# Varying a minibinder against a Nocardia MerR family regulator

The starting design was a 93-residue minibinder that laid its third and fourth helices against a MerR family transcriptional regulator from Nocardia. All structures, and every verdict on whether binding rose, fell or held steady, were computed rather than measured.

Target sequence: MTDGLLDIAEVADHTGLAPSALRFYEKRGLIAATGRNGLRRTYHPDILGRLALITCARGAGFTLAEIARFLRASPTDAELRTRMAEKANRLDEDIARLIRMRDSLRHASTCTHDPLVECPDFKSTFEPAAEPV

Starting design: SEEDEIRAEVQKARDRLKEAYEANGNYLTEAAVRKIMNDLKAWVSKNHPQISDDDLDDMVGYVVSMSAGATWAQVEDAVIDLNALLLQLLAEN

In silico complex, binder last:
Amino acid sequence: MTDGLLDIAEVADHTGLAPSALRFYEKRGLIAATGRNGLRRTYHPDILGRLALITCARGAGFTLAEIARFLRASPTDAELRTRMAEKANRLDEDIARLIRMRDSLRHASTCTHDPLVECPDFKSTFEPAAEPV
Amino acid sequence: SEEDEIRAEVQKARDRLKEAYEANGNYLTEAAVRKIMNDLKAWVSKNHPQISDDDLDDMVGYVVSMSAGATWAQVEDAVIDLNALLLQLLAEN
């Protein structure tokens, strides 16, 4: 009877993470192996959901230290909740910038200016108030 | 302090990554990241031999996997993670 456990190579394949990144996460306490099959670490399949959460939080700009707190956080951790709100505000700014970029590219795809970079709508993408840091 | 030395060496590695990134059209190759991380590993091995080579190899692999071809923001995040791991390993030994 199979126990349904995944080895480190199977987890890497499912998640797109290198085995060294998985071992790094384990050393940092973000994941834990369930056991070993010989020399190979084995993991409960629930680890895939945890790794998806970690990947999502990394994409939002959290460090692994912040993610570790997040994974064990209670609703009463006010400092972490404040950091979450700050990250969300940063994402709003990035979204606005990317929307302007997208709109400029769409305009450029139909623009007849020659050279194309002289299009006023394309140039407005570089306005200092909207520039990313 | 030993922590200050670690932070300084990680900062040097970060600066080398930034220089390589900018010199190569805002792009980091796997080879460039691996070379810089192996230099850092060599320094840590020499100055803090209590930290295992296996942990340092995982460190190198992690930073390479997160940094090659990545945006600079992603590289900086990986360096922050690297610094935190090294300080953790120092404290454990």

At the center of the interface, binder residues Y62, D81 and L85 surrounded the target's F24, with Y62 and D81 also reaching target R58. Binder D55 and D58 formed salt bridges with target K27 and R23, respectively, while binder Q88 hydrogen-bonded to target R28 and the K27 backbone.

Each variant was built on the best design so far, called the reference, and compared with it. Mutations always name binder residues.

## A78T/L82R

In helix 4, A78 lightly touched target R58, and L82 grazed target F24. With threonine and arginine in their places, the variant ranked far worse than the start. It could not be placed reliably on the target. A long, charged side chain near F24 may have been disruptive, but neither mutation was tested alone.

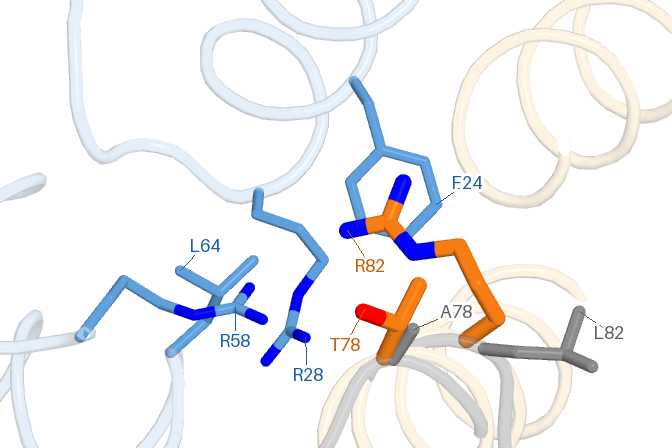
A78T/L82R laid onto the earlier design's pose near target F24 and R58, with old side chains gray, new ones orange and target residues blue. These views use one predicted model apiece and draw its polar contacts as dashes; the description keeps to bonds found in a majority of the models.

## L85I

L85, which rested against target F24, K27 and R28, became its isomer isoleucine. Computed binding fell sharply, and no dependable pose emerged. Isoleucine branches closer to the backbone, a shape that probably suited this helical site poorly despite its similar hydrophobicity.

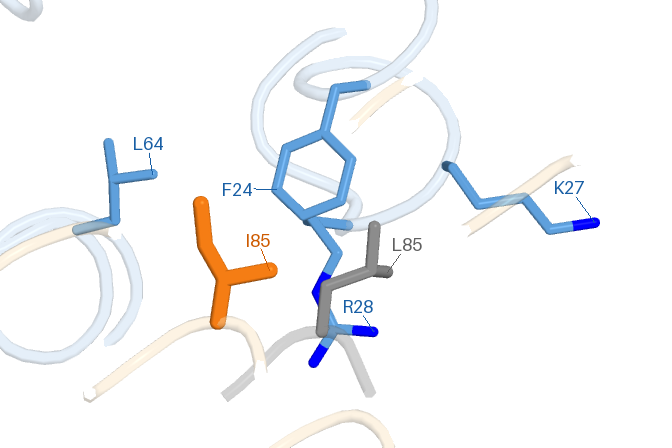
L85I beside target F24, K27, R28 and L64.

## D77A

Alanine replaced D77, a helix 4 residue in marginal contact with target R58 and G61. The variant was a better predicted binder and became the reference. A77 packed against target T63, as binder D81 now did too. Binder M66 reached target Y25, and binder Q74 hydrogen-bonded to the target's G59 backbone. Removing a carboxylate that lacked a good partner likely let the surfaces settle together.

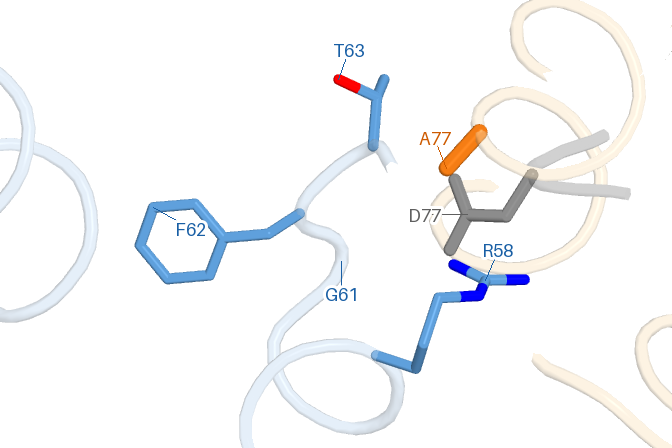
D77A with target R58, G61, F62 and T63.

## D58Y/Y62F

On helix 3, D58 contacted target S20 and formed a salt bridge with R23, while Y62 lay against target A21, F24 and Y25 and hydrogen-bonded to R58. The double mutant was inferior by the score. Both polar links disappeared, although binder D54 picked up target R23. Losing the charge at binder position 58 was a plausible cause.

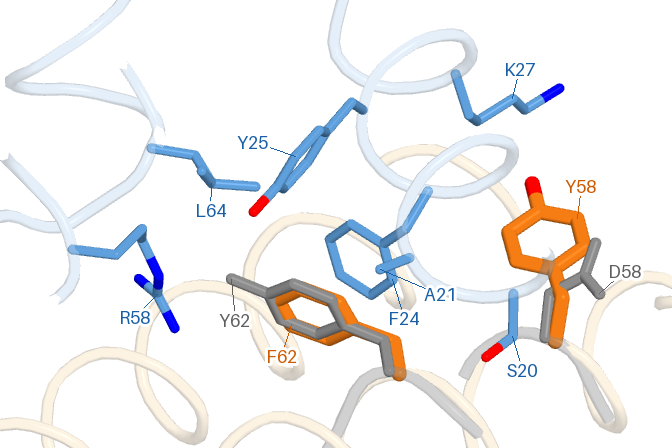
D58Y/Y62F among target S20, A21, F24, Y25 and R58.

## Y62M/D81W/Q88Y

Y62 lay on the target's F24 patch. D81 touched target F24, T63 and L64, paired with R58 and hydrogen-bonded to the L64 backbone, while Q88 bonded to target K27 and R28. Replacing all three gave a much poorer predicted binder. Its pose was uncertain, and with so much polar chemistry altered, no single mutation could be blamed.

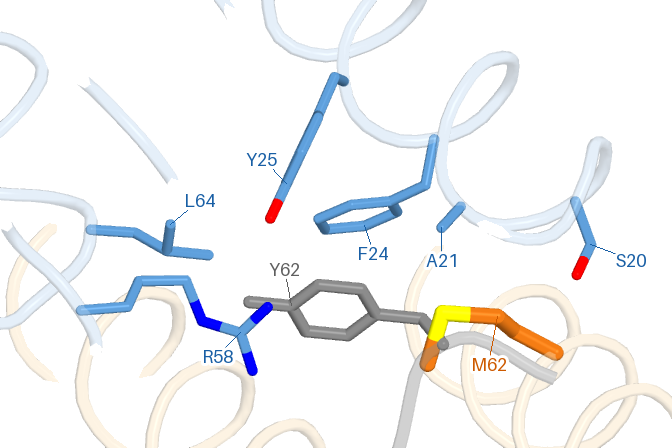
Y62M near target A21, F24, Y25 and R58.

## D81K/Q88S

Here D81, the partner of target R58 and L64, became lysine, and Q88, the partner of target K27 and R28, became serine. The variant was expected to bind far more weakly. No trustworthy complex was obtained. Lysine's side chain cannot accept a backbone hydrogen bond and may have repelled R58, while serine was perhaps too short to replace glutamine.

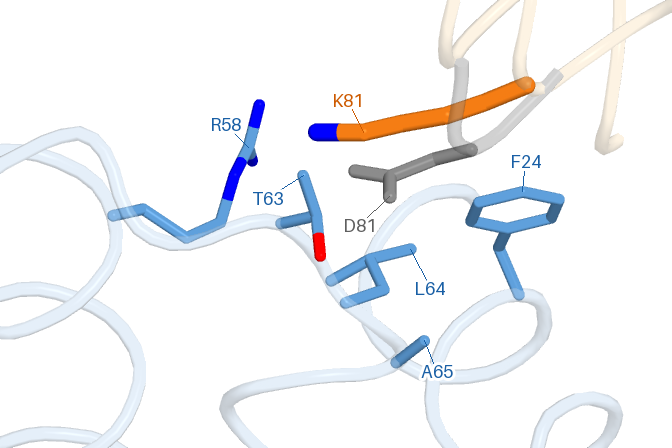
D81K beside target F24, R58, T63 and L64.

## A73E/Q74M/L89K

Along helix 4, A73 skimmed target G61, Q74 hydrogen-bonded with target R58 and G59, and L89 just reached target K27. Computed binding went up with the three mutations, and all were carried forward.

E73 formed a salt bridge with target R90. M74 kept the backbone hydrogen bond to R58 and the packing against G59, and K89 stayed peripheral. Binder D58 also gained a salt bridge to target K27, and binder M59 met target F24. The added charge pairs may explain the gain, though no mutation was isolated.

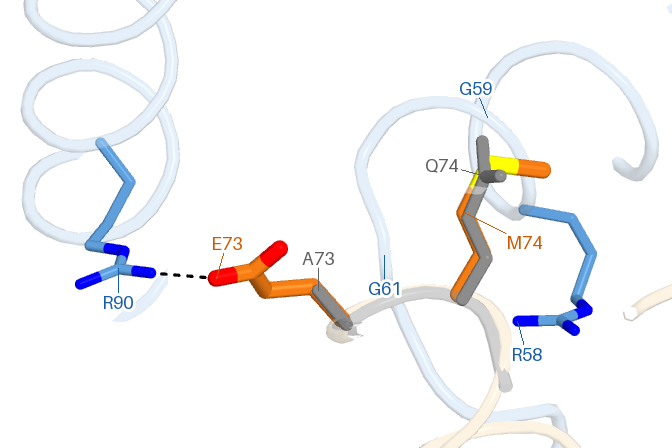
A73E and Q74M with target R58, G59, G61 and R90.

## Y62F/M74Q/L85F

Y62 and L85, both against target F24, became phenylalanine, and M74, beside target R58 and G59, returned to glutamine. The variant ranked about level with the reference, which was retained. F85 kept leucine's partners and Q74 bonded to the target's G59 backbone, while F62 lost target A21 and R58 and binder D81 lost F24. In this combination, position 85 apparently had room for a flat ring.

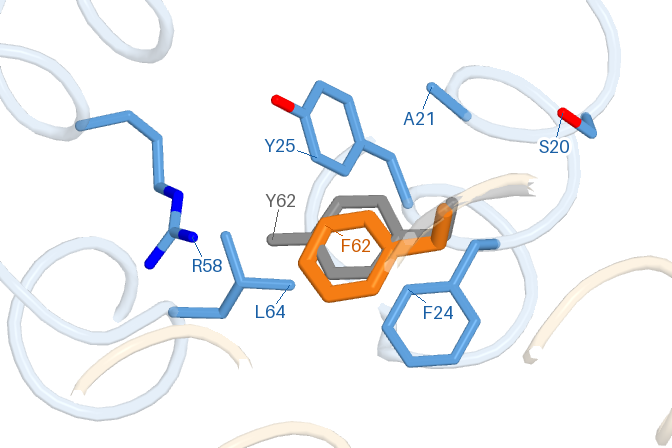
Y62F among target A21, F24, Y25, R58 and L64.

## S65Q/L82A

S65 on helix 3 scarcely reached target A18 and A21, and L82 had only glancing contact with target F24. The variant carrying glutamine and alanine there was superior by the score and took over as the reference. Q65 hydrogen-bonded to the backbone of target G16 and A18 and packed against L17, while A82 remained marginal. Glutamine's longer reach to this loop seemed the likelier source of the gain, although A82 may have contributed.

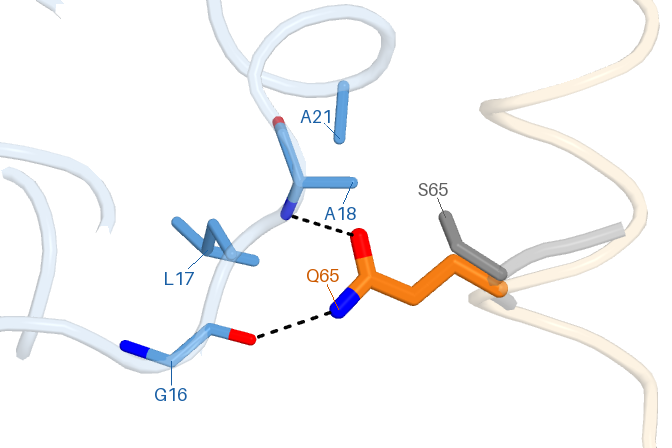
S65Q beside target G16, L17, A18 and A21.

## D55A/D81H/Q88Y

D55 formed a salt bridge with target K27, D81 bonded to the target's L64 backbone, and Q88 engaged target K27 and R28. Mutating them together sent computed binding steeply down. The pose was too uncertain to read, but the simultaneous replacement of these polar anchors offered a reasonable explanation.

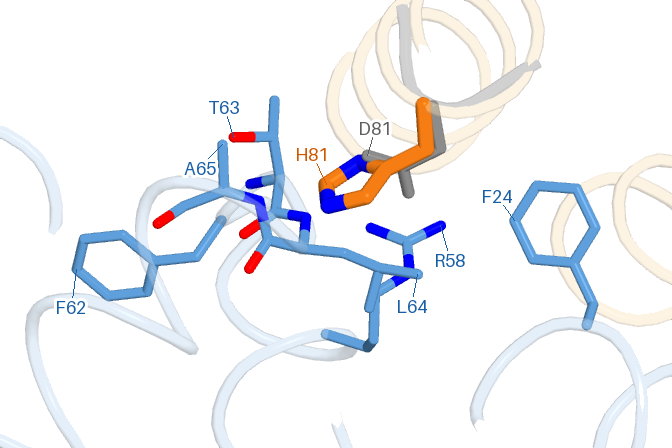
D81H laid onto the earlier design's pose near target F24, R58, T63 and L64.

## Y62F/I80T

Y62 gave up the hydroxyl that bonded to target R58, and I80, which leaned on target T63, became threonine. Predicted binding was essentially unchanged, so the reference stayed. F62 preserved the ring's packing, T80 still met T63, and binder D81 regained a salt bridge with R58. A smaller, more polar residue appeared adequate at position 80.

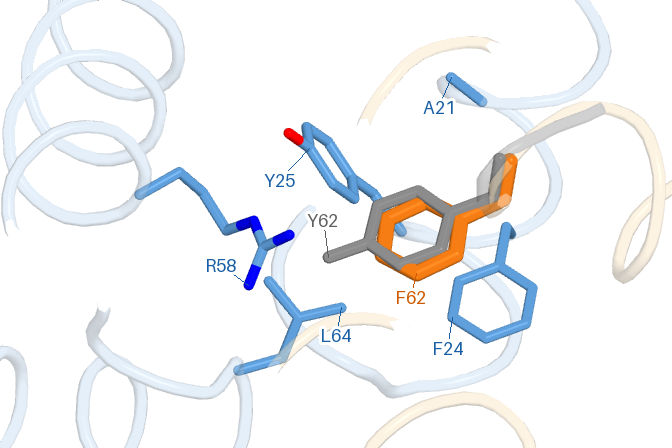
Y62F with target A21, F24, Y25, R58 and L64.

## M66K/M74Y

Two methionines changed: M66, which lay against target R58, and M74, which touched target G59 and made a backbone hydrogen bond to R58. This variant ranked far worse. K66 bonded to target Y25 and Y74 engaged G59 and G61, but neither retained R58. Binder E73 and A77 also lost their packing on target G61 and T63. A positive charge near R58, a bulky ring at the loop, or both may have shifted this region.

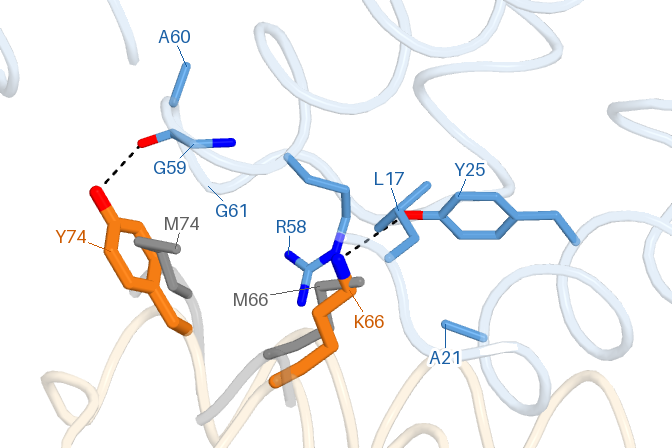
M66K/M74Y near target Y25, R58, G59 and G61.

## Y62W/M66W

Tryptophan replaced both Y62, nestled among target A21, F24, Y25 and L64, and M66, next to target R58. The result was expected to be a much weaker binder. Both rings found packing partners, with W66 reaching target T55. However, binder M59 left target F24, and binder Q65 lost target G16 and L17. The extra bulk probably displaced helix 3 from its other contacts.

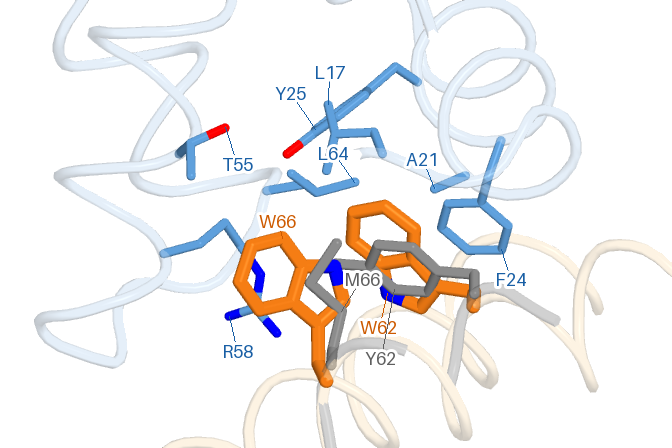
Y62W/M66W among target L17, F24, Y25, T55 and R58.

## D54E/E73Y/D81L

D54 brushed target K27. E73 touched target G61 and, in this reference, paired with K87, while D81 held the target's L64 backbone. The triple mutant was far inferior by the score and had no reliable pose. Leucine resembles aspartate in shape but lacks its hydrogen-bond acceptors, which may have mattered alongside the lost charge at position 73.

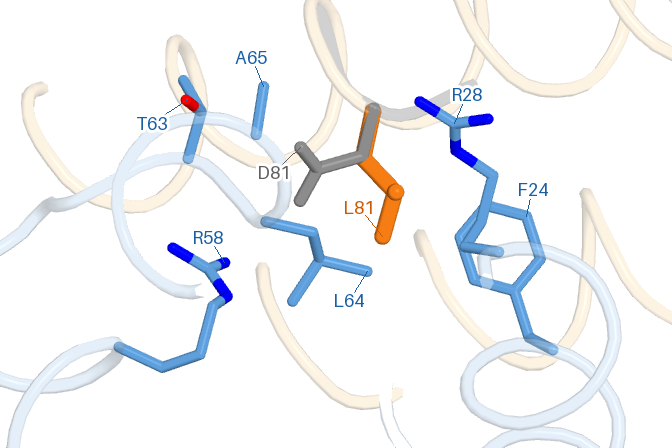
D81L laid onto the earlier design's pose beside target F24, R58, T63 and L64.

## D58E/Q65R/M66L

On helix 3, D58 bridged target R23 and K27, Q65 held the target's G16–A18 loop, and M66 contacted target R58. Changing all three produced a far poorer predicted binder, whose placement was unresolved. Arginine may have fitted the loop badly, but the two conservative mutations could also have been responsible.

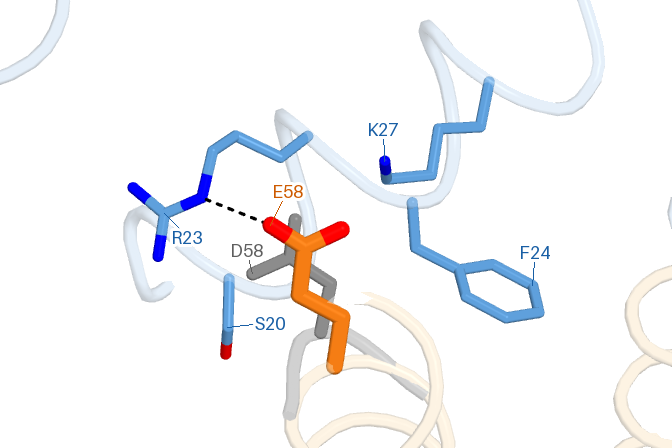
D58E near target S20, R23, F24 and K27.

## Y62F

Y62, with its ring on the target's F24 patch and its hydroxyl bonded to R58, was now mutated alone. Computed binding held about steady, and the reference kept tyrosine. F62 retained all the packing partners, and binder D81 paired with target R58. The hydroxyl thus seemed dispensable, which pointed to D58Y as the liability in D58Y/Y62F.

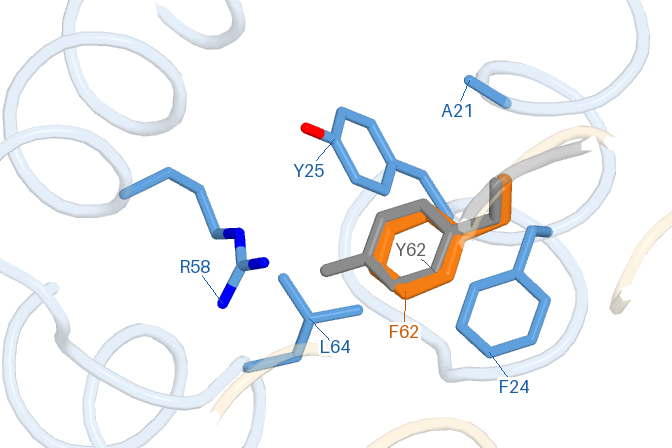
Y62F beside target A21, F24, Y25, R58 and L64.

## Y62L/M66E/A77V

This variant altered Y62 on the target's F24 patch, M66 against target R58, and A77 against target T63. It ranked worse. E66 bonded to target Y25 and paired with R58, and V77 kept T63, but L62 reached only A21 and F24. Binder M59, E73 and M74 also lost contacts. The new polar links apparently could not offset the thinner packing.

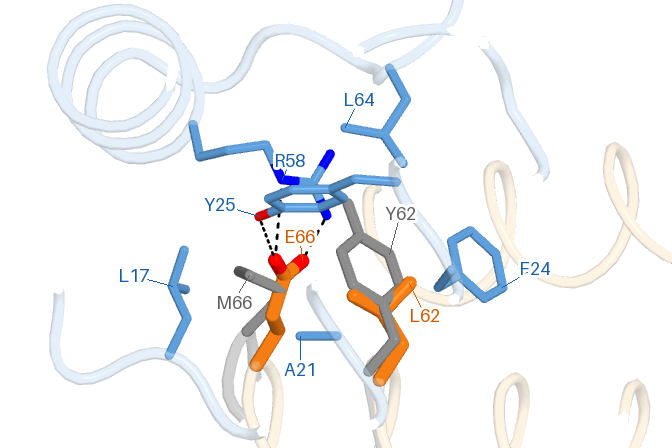
Y62L and M66E with target A21, F24, Y25 and R58.

## M74S

Serine replaced M74, which packed against target G59 and made a backbone hydrogen bond to R58. The variant was a comparable predicted binder and was not carried forward. S74 kept the backbone bond and traded the G59 packing for another hydrogen bond to R58. Methionine's bulk therefore seemed unnecessary here.

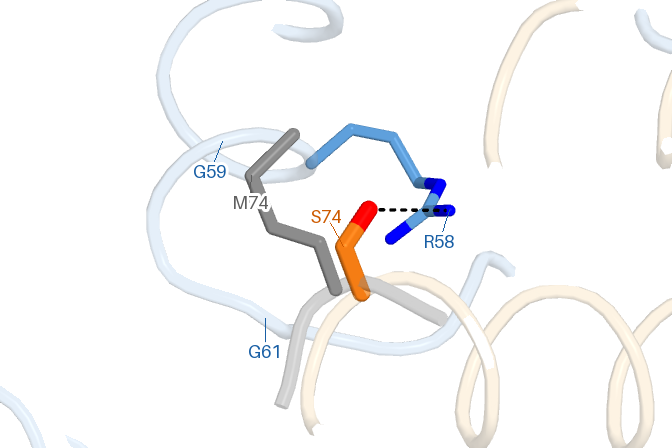
M74S beside target R58, G59 and G61.

## Y62H/I80W/A84R

Y62 covered the target's F24 patch, I80 touched target T63, and A84 sat at the fringe of target R28. With histidine, tryptophan and arginine at these sites, computed binding dropped a long way. No credible pose was available to explain why. A more polar central ring, crowding at T63 and repulsion from R28 were all possibilities.

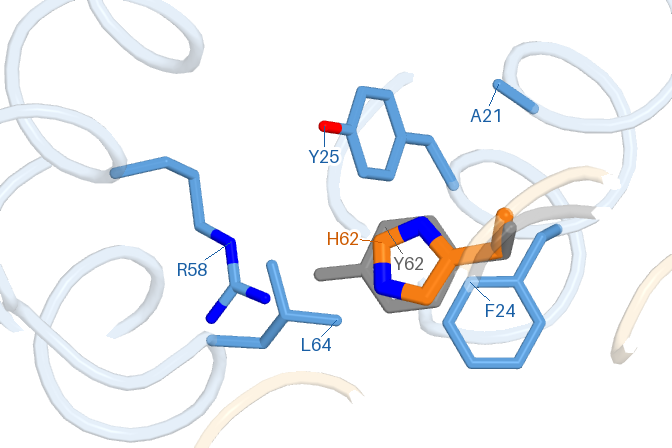
Y62H among target A21, F24, Y25, R58 and L64.

## The resulting design: S65Q/A73E/Q74M/D77A/L82A/L89K

The best design combined D77A, A73E/Q74M/L89K and S65Q/L82A. It ranked far better than the start, and its interface was predicted with confidence.

Final sequence: SEEDEIRAEVQKARDRLKEAYEANGNYLTEAAVRKIMNDLKAWVSKNHPQISDDDLDDMVGYVVQMSAGATWEMVEAAVIDANALLLQKLAEN

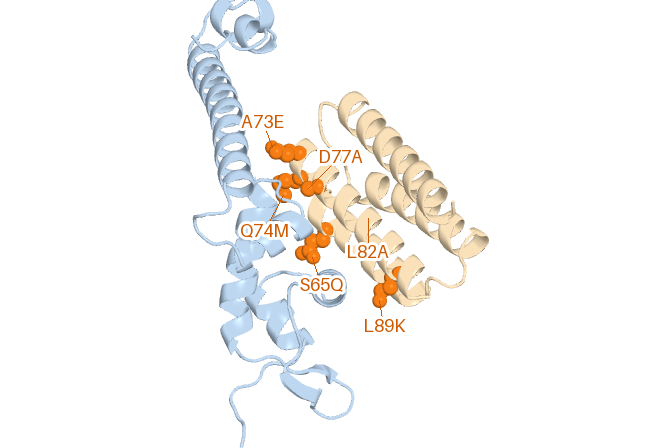
The whole final complex, with the target pale blue, the binder pale orange and side chains that differ from the start as orange spheres.

## What this target wants from a binder

The predictions favored a well-fitted hydrophobic center around target F24, with tyrosine or phenylalanine at binder position 62 and leucine at 85, where phenylalanine was also tolerated in combination. They favored keeping binder D81 against the target's L64 backbone and Q88 against target K27 and R28. Every variant that replaced either ranked far worse, though always with other mutations present.

Around that center, the best model had acidic residues at binder positions 55, 58 and 73 facing the target's arginines and lysines, glutamine at 65 reaching the target's G16–A18 loop, and methionine at 66 against target R58. Alanine at 77, beside target T63, was the only gain traced to a single mutation. Position 74 accepted methionine, serine or glutamine, and position 80 isoleucine or threonine.

The predictions argued most directly against isoleucine at 85 and aspartate at 77. Less certainly, because the mutations came in groups, they disfavored losing the charge at 58, tryptophans at 62 and 66, and new positive charges near the target's F24, R28 and R58.